# Designing a minibinder against an ArsR/SmtB transcription factor

The target is an ArsR/SmtB family transcription factor from Brevibacterium oceani, a member of a family of DNA-binding regulators.

Target sequence: MPNADADERDDAVFKALANPTRRRILDLVRTGPLSTGEVCEAFPDLDRTTVLQHIRVLEGAELLTGRKEGRTRQLALAPLPIKRIHDRWIDDYTRAAVGLLARLDDET

Its site includes a helical surface running from Pro79 to Asp105, a neighbouring patch around Leu17, Arg23, Leu26 and Arg30, and strands carrying Thr65 and Leu77. The binder is a 65-residue minibinder with two helices joined by a loop.

Starting binder: SKSRKERKVERLEKVNRDFSDVLEAIADEEKNGGTPWDPRYNRLAGEALDLLIEFMELVAELFEE

Computed backbone of the complex, before any changes:
Amino acid sequence: MPNADADERDDAVFKALANPTRRRILDLVRTGPLSTGEVCEAFPDLDRTTVLQHIRVLEGAELLTGRKEGRTRQLALAPLPIKRIHDRWIDDYTRAAVGLLARLDDET
Amino acid sequence: SKSRKERKVERLEKVNRDFSDVLEAIADEEKNGGTPWDPRYNRLAGEALDLLIEFMELVAELFEE
Repeated sequence: MPNADADERDDAVFKALANPTRRRILDLVRTGPLSTGEVCEAFPDLDRTTVLQHIRVLEGAELLTGRKEGRTRQLALAPLPIKRIHDRWIDDYTRAAVGLLARLDDET
Repeated sequence: SKSRKERKVERLEKVNRDFSDVLEAIADEEKNGGTPWDPRYNRLAGEALDLLIEFMELVAELFEE
């Protein structure tokens, strides 16, 4: 059970990051919190509904956190799922990648 | 001189060390009551994101061959 839930959360993060629009949204908020309206304004070529769906995906992945401030909802970059991925995956992926590179270079 | 493979390995190892360092700094901010709404926490979160994206790109390059 714990591994299955953690796998689902990690999958959500990787899927959220696999989209260039969502990565651009995260780039916008890394310089400071922005309202949902401000994020939508940065993508004038996209329907507002499309941008809001991207925001919901990022919030579902916990990469964005929201806070209501008056009439607006402010969004900030949240590092918790990044920490989870590091704690579970990065050492394993690094070892696998290093091992793969070593096998590819065995010919030299 | 260093081979192309050795440079890739060093890059991955550096990313992993930098990643660990940034996450420790975030943990220290959290012990002092830091949240995503604090400027230093926000900068560290951005650094962690950069490192995750760099890691994903390096992994994708390695597994597309």

All structures and binding effects described here are predicted by computer, not measured in a laboratory. Each design adds edits to the current lead, the best binder so far, and is compared with it. Edited positions always belong to the binder.

## The loop and the second helix

The first design changes tryptophan 37 to leucine and leucine 49 to phenylalanine. Predicted affinity falls far below that of the current lead, the starting binder. In the lead, Trp37 reaches from the loop across the target's Pro33 and strands, while Leu49, on the second helix, nestles against the target's Leu17, Leu26 and Ile82. The variant has no reliable modelled placement. A rigid ring may crowd the hydrophobic patch, or the smaller loop residue may give up too much surface.

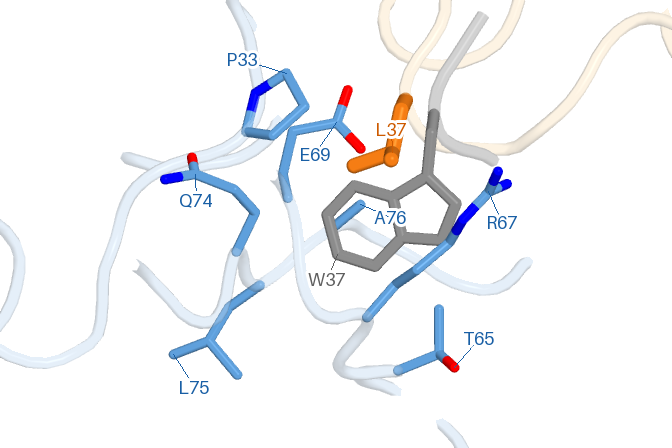
Tryptophan 37 to leucine, with the old side chain in gray, the new one in orange and target residues, including Pro33, Thr65 and Leu75, in blue. Dashes in these pictures mark polar contacts in a single prediction; the text goes by what most predictions agree on, which may be fewer bonds.

Next come alanine 45 to serine and leucine 62 to valine, both on the second helix. Predicted binding after these edits is about the same, so the lead stays. Ser45 is small enough to rest against the target's Leu77 and Pro79, as alanine does. Leu62 covers the target's Ala97 and Leu101, whereas the shorter valine only grazes Leu101, suggesting that this end of the helix contributes little.

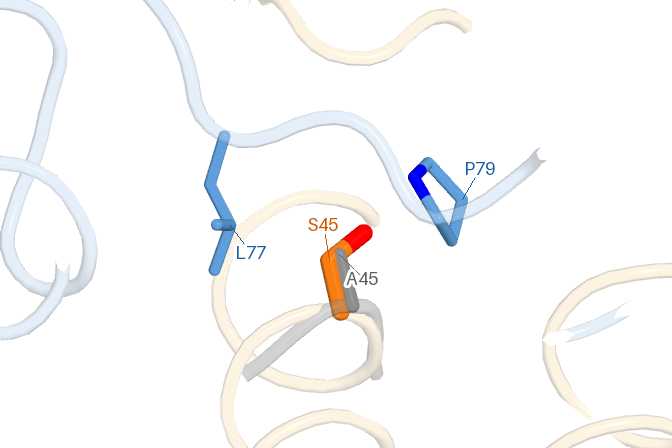
Alanine 45 to serine, beside the target's Leu77 and Pro79.

With tryptophan 37 to asparagine and phenylalanine 63 to tryptophan, the binder is predicted to engage the target about as strongly as the lead, which is kept. Asn37 abandons the broad tryptophan contact and just brushes the target's Pro33 and Glu69. At the second helix's end, Trp63 replaces contact with the target's Leu100 with a hydrogen bond to Tyr93. That gain could mask a loss, but Trp37 appears replaceable, which points to position 49 as the likelier problem in the first design.

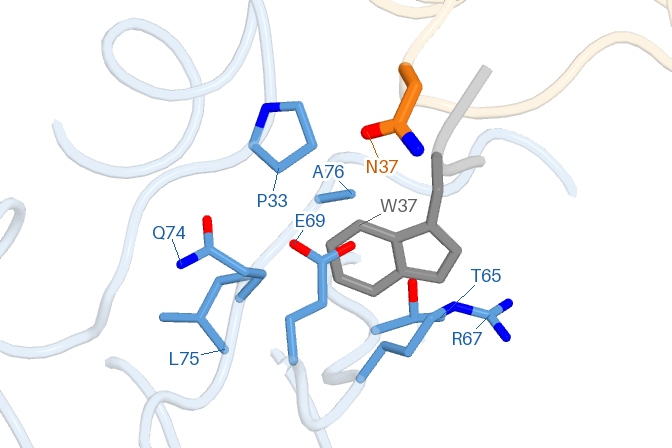
Tryptophan 37 to asparagine, near the target's Pro33, Thr65, Arg67 and Glu69.

## Contacts along both helices

The variant with valine 9 to arginine and tyrosine 41 to arginine should bind far less tightly than the lead, and is dropped. On the first helix, Arg9 keeps valine's contact with the target's Leu101 and adds Val98. On the second, Arg41 lies against the target's Pro79, as tyrosine does. These contacts do not explain the decline, although placing charges against nonpolar surfaces may be costly.

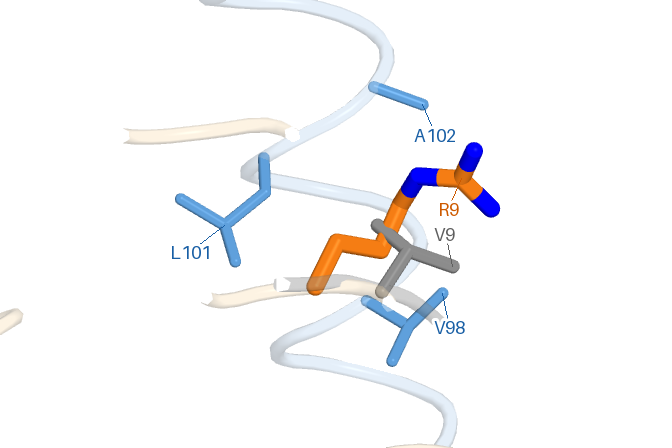
Valine 9 to arginine, by the target's Val98, Leu101 and Ala102.

With asparagine 16 to glutamine and leucine 49 to methionine, predicted recognition of the target is intact, and the lead is unchanged. Gln16, on the first helix, preserves the hydrogen bond to the target's Asp91 and also reaches Ile90 and Thr94. Met49 loses the target's Leu17 but retains Leu26 and Ile82. Flexible, hydrophobic and close to leucine in size, it can plausibly adapt to the same space.

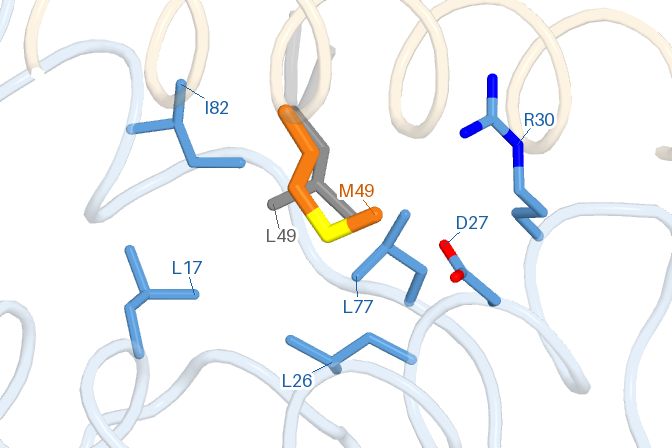
Leucine 49 to methionine, among target residues including Leu17, Leu26 and Ile82.

Another design changes leucine 12 to tyrosine and leucine 49 to glycine. Predicted affinity is greatly diminished, so neither edit is kept. In the lead, Leu12 on the first helix only skims the target's Thr94 and Ala97; the variant yields no dependable arrangement to compare. Glycine would leave the patch under position 49 uncovered and tends to destabilize helices. Together, the variants suggest a need for a medium-sized hydrophobic residue there, though Tyr12 may also contribute to this loss.

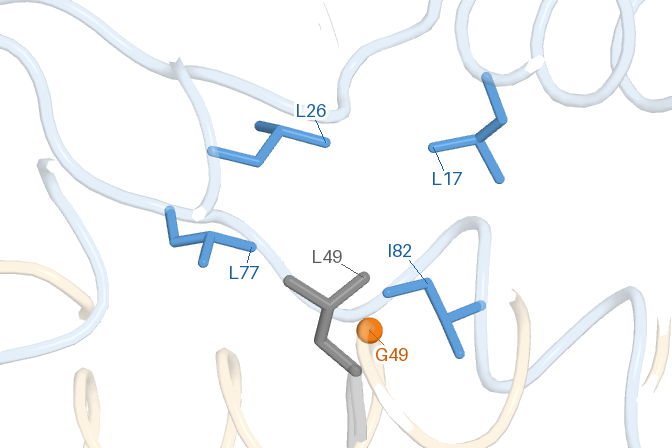
Leucine 49 to glycine, facing the target's Leu17, Leu26, Leu77 and Ile82.

After lysine 5 to phenylalanine and alanine 45 to lysine, computed binding is about the same, and the lead stands. Near the binder's N-terminus, Phe5 extends lysine's contact with the target's Leu101 to Leu100 and Leu104. Lys45 stays against the target's Leu77 and Pro79 and hydrogen-bonds to the Leu77 backbone. Meanwhile, the binder's loop shifts off the target's Thr65 and Gly66, so gains and losses may cancel.

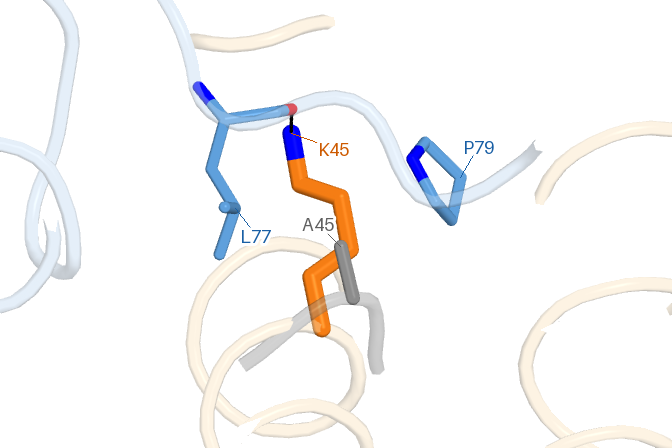
Alanine 45 to lysine, alongside the target's Leu77 and Pro79.

## The surfaces around Arg30, His86 and Asp105

The variant carrying glycine 46 to arginine and aspartate 50 to glycine is predicted to engage the target far less strongly, and is set aside. In the lead, both second-helix positions meet the target's Arg30, Gly46 through a backbone hydrogen bond and Asp50 through a salt bridge. The variant cannot be positioned with any certainty. Arg46 may bring bulk and like charge too near Arg30, while Gly50 removes the salt bridge and may loosen the helix.

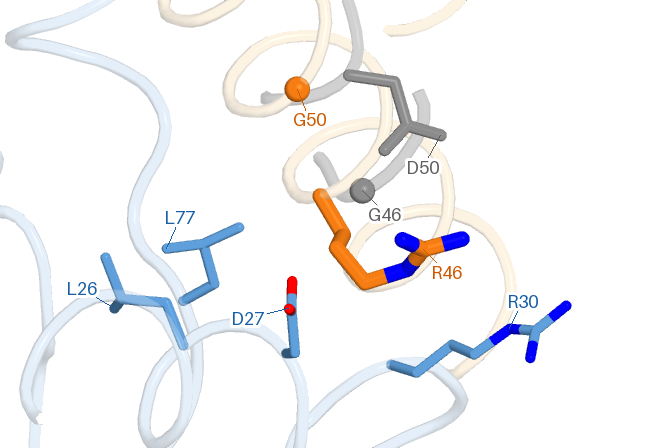
Glycine 46 to arginine and aspartate 50 to glycine, near the target's Leu26, Asp27, Arg30 and Leu77.

With phenylalanine 19 to leucine and alanine 45 to glutamine, the binder should hold the target less tightly, so the lead remains. Phe19, on the first helix, spans the target's Ile82, His86 and Ile90, while leucine reaches only His86. Gln45 still meets the target's Leu77 and Pro79. Contacts also rearrange elsewhere, with the binder's Ile26 leaving Pro79 and Leu52 leaving the target's Ile85. Neither edit can be blamed alone.

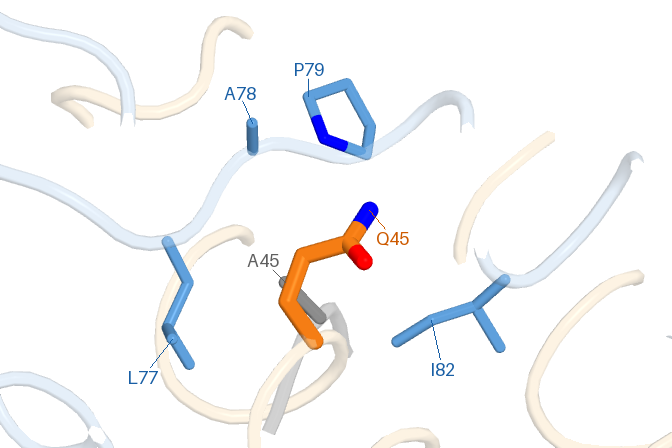
Alanine 45 to glutamine, next to the target's Leu77, Ala78, Pro79 and Ile82.

For lysine 5 to arginine with aspartate 50 to lysine, predicted recognition is essentially unchanged, and the lead is retained. Arg5 keeps the target's Leu101, adds Leu104 and forms a salt bridge with Asp105. Lys50 gives up the salt bridge to the target's Arg30 and hardly meets it. One ion pair may compensate for the other, but the Arg30 bridge seems dispensable here, casting more suspicion on the earlier Arg46.

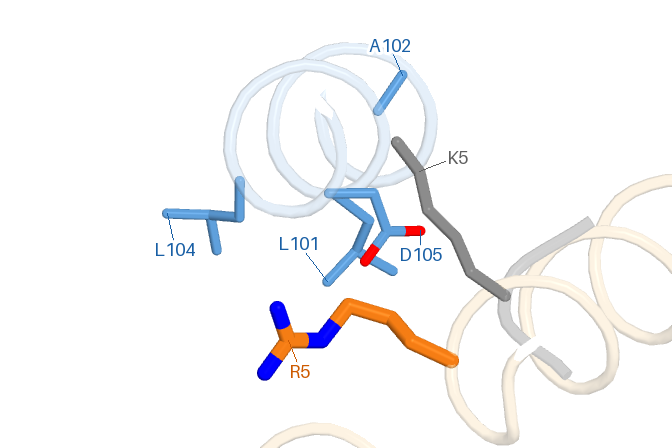
Lysine 5 to arginine, near the target's Leu101, Leu104 and Asp105.

The next edits, both on the second helix, are asparagine 42 to glutamine and isoleucine 53 to phenylalanine. Predicted affinity improves, and this design becomes the current lead. Position 42 moves its contact from the target's Arg30 to Pro33. Where Ile53 scarcely reaches the target's Arg23, Phe53 lies against it, a pairing that suits an aromatic ring. The binder's Asn16 also takes over from Ser20 in hydrogen-bonding to the target's His86. Either edit could account for the gain.

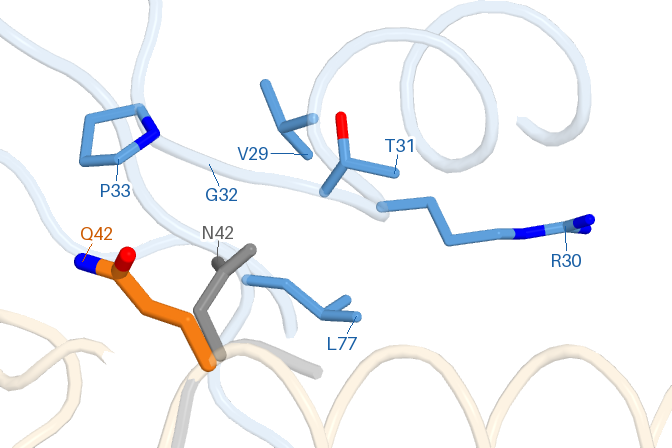
Asparagine 42 to glutamine, by target residues including Arg30, Gly32 and Pro33.

After glutamate 6 to glutamine and phenylalanine 55 to tyrosine, modelled binding is stronger, and both edits join the lead. Glu6, on the first helix, sits near the target's Asp105, so neutral glutamine probably relieves repulsion. On the second helix, Tyr55 keeps the ring against the target's Ile90 and adds hydrogen bonds to Thr94 and to the backbones of both residues. Each change is chemically sensible, but their contributions cannot be separated.

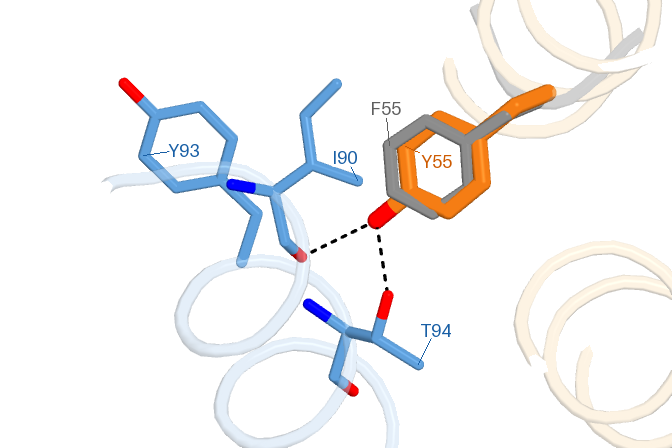
Phenylalanine 55 to tyrosine, beside the target's Ile90, Tyr93 and Thr94.

The variant with phenylalanine 19 to leucine and valine 59 to alanine is predicted to engage the target more strongly, and takes over as lead. Leu19 keeps the target's His86 but loses Ile82, and position 59 on the second helix makes no lasting contact either way. The binder's Val9 and Glu13 newly meet the target's Ala97 and Thr94, respectively, so the smaller side chains may let the first helix settle differently. Leu19 also appears in an earlier design predicted to be weaker, so the outcome seems to depend on the accompanying residues.

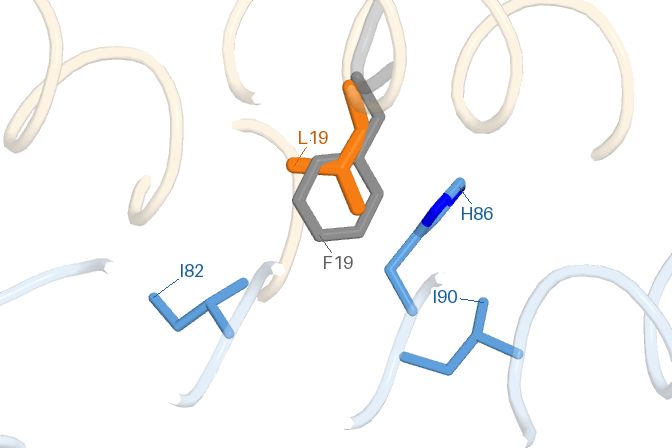
Phenylalanine 19 to leucine, facing the target's Ile82, His86 and Ile90.

## The Arg23 and Pro79 regions

The design with serine 20 to tyrosine and methionine 56 to glutamate should bind less tightly than the lead, and is discarded. Tyr20 leans on the target's His86, which serine only grazes. On the second helix, Glu56 trades methionine's faint contact with the target's Leu17 and Arg23 for a salt bridge to Arg23. These gains do not explain the loss. Stripping water from a carboxylate near Leu17 might cost more than the bridge returns.

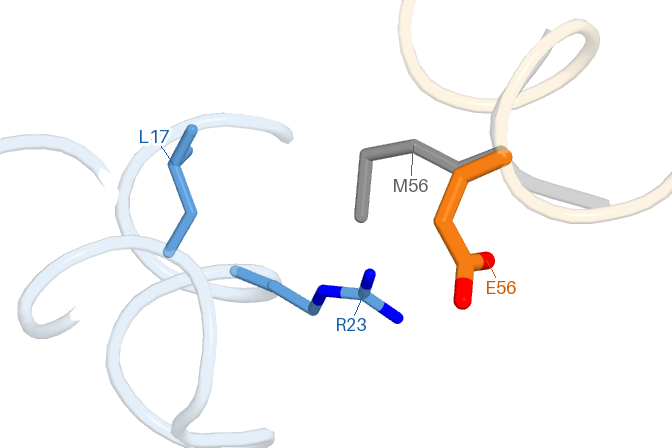
Methionine 56 to glutamate, near the target's Leu17 and Arg23.

With glutamate 30 to glycine and tyrosine 41 to valine, predicted recognition is preserved, and the lead carries on unedited. Gly30, on the first helix, gives up the target's Leu80, and Val41 has little hold on Pro79. Both original contacts therefore appear expendable. The earlier double-arginine loss probably reflects the arginines introduced more than the tyrosine removed.

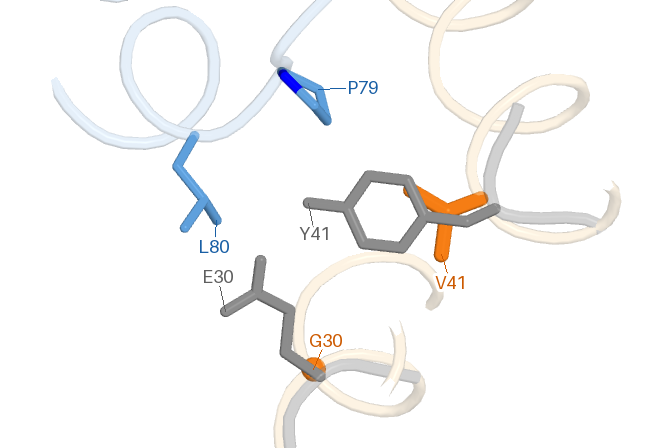
Tyrosine 41 to valine and glutamate 30 to glycine, beside the target's Pro79 and Leu80.

With glutamate 13 to aspartate and phenylalanine 53 to tyrosine, predicted affinity stays about level, and the lead is kept. The shorter Asp13 retains the target's Val98 but loses Thr94. Tyr53 remains against the target's Arg23, hydrogen-bonds to its backbone and reaches Asp27. Either aromatic ring appears acceptable here.

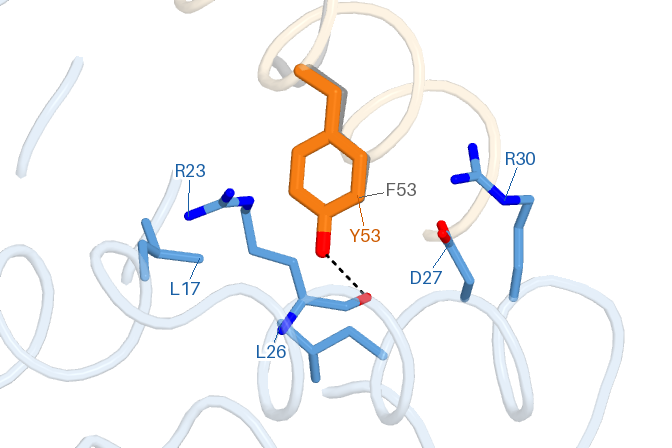
Phenylalanine 53 to tyrosine, among target residues including Arg23, Leu26 and Asp27.

## The complete interface

The best design carries Gln6, Leu19, Gln42, Phe53, Tyr55 and Ala59. It is predicted to bind far better than the starting binder, and its interface is modelled with confidence.

Final binder: SKSRKQRKVERLEKVNRDLSDVLEAIADEEKNGGTPWDPRYQRLAGEALDLLFEYMELAAELFEE

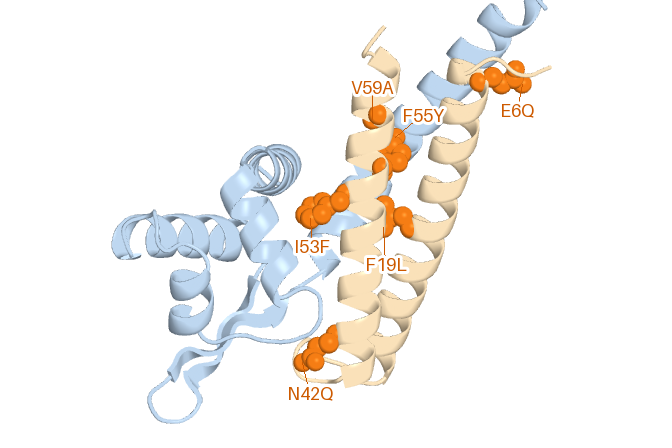
The whole final complex, with the target in pale blue, the binder in pale orange and side chains that differ from the start as orange spheres.

Since every design pairs its edits, preferences at single positions remain inferences. The predictions favor a second helix with leucine or methionine at 49 against the target's Leu26 patch, an aromatic ring at 53 against Arg23, and tyrosine at 55 bonding near Ile90 and Thr94. They also favor keeping glycine at 46, with glutamine at 42 beside the target's Pro33.

On the first helix, the predictions favor a neutral residue at 6 near the target's Asp105, valine at 9 against Leu101, an amide at 16 for Asp91, and leucine at 19 when paired with alanine at 59. The binder's Trp37 covers a broad surface but appears replaceable, and positions 5, 30 and 62 also tolerate change.

The predictions argue against phenylalanine or glycine at 49, arginine at 46, arginines at 9 and 41 together, and Tyr20 combined with Glu56. They favor side chains that fit the target's nonpolar patches and suit the nearby charges, since extra contacts alone do not reliably improve computed binding.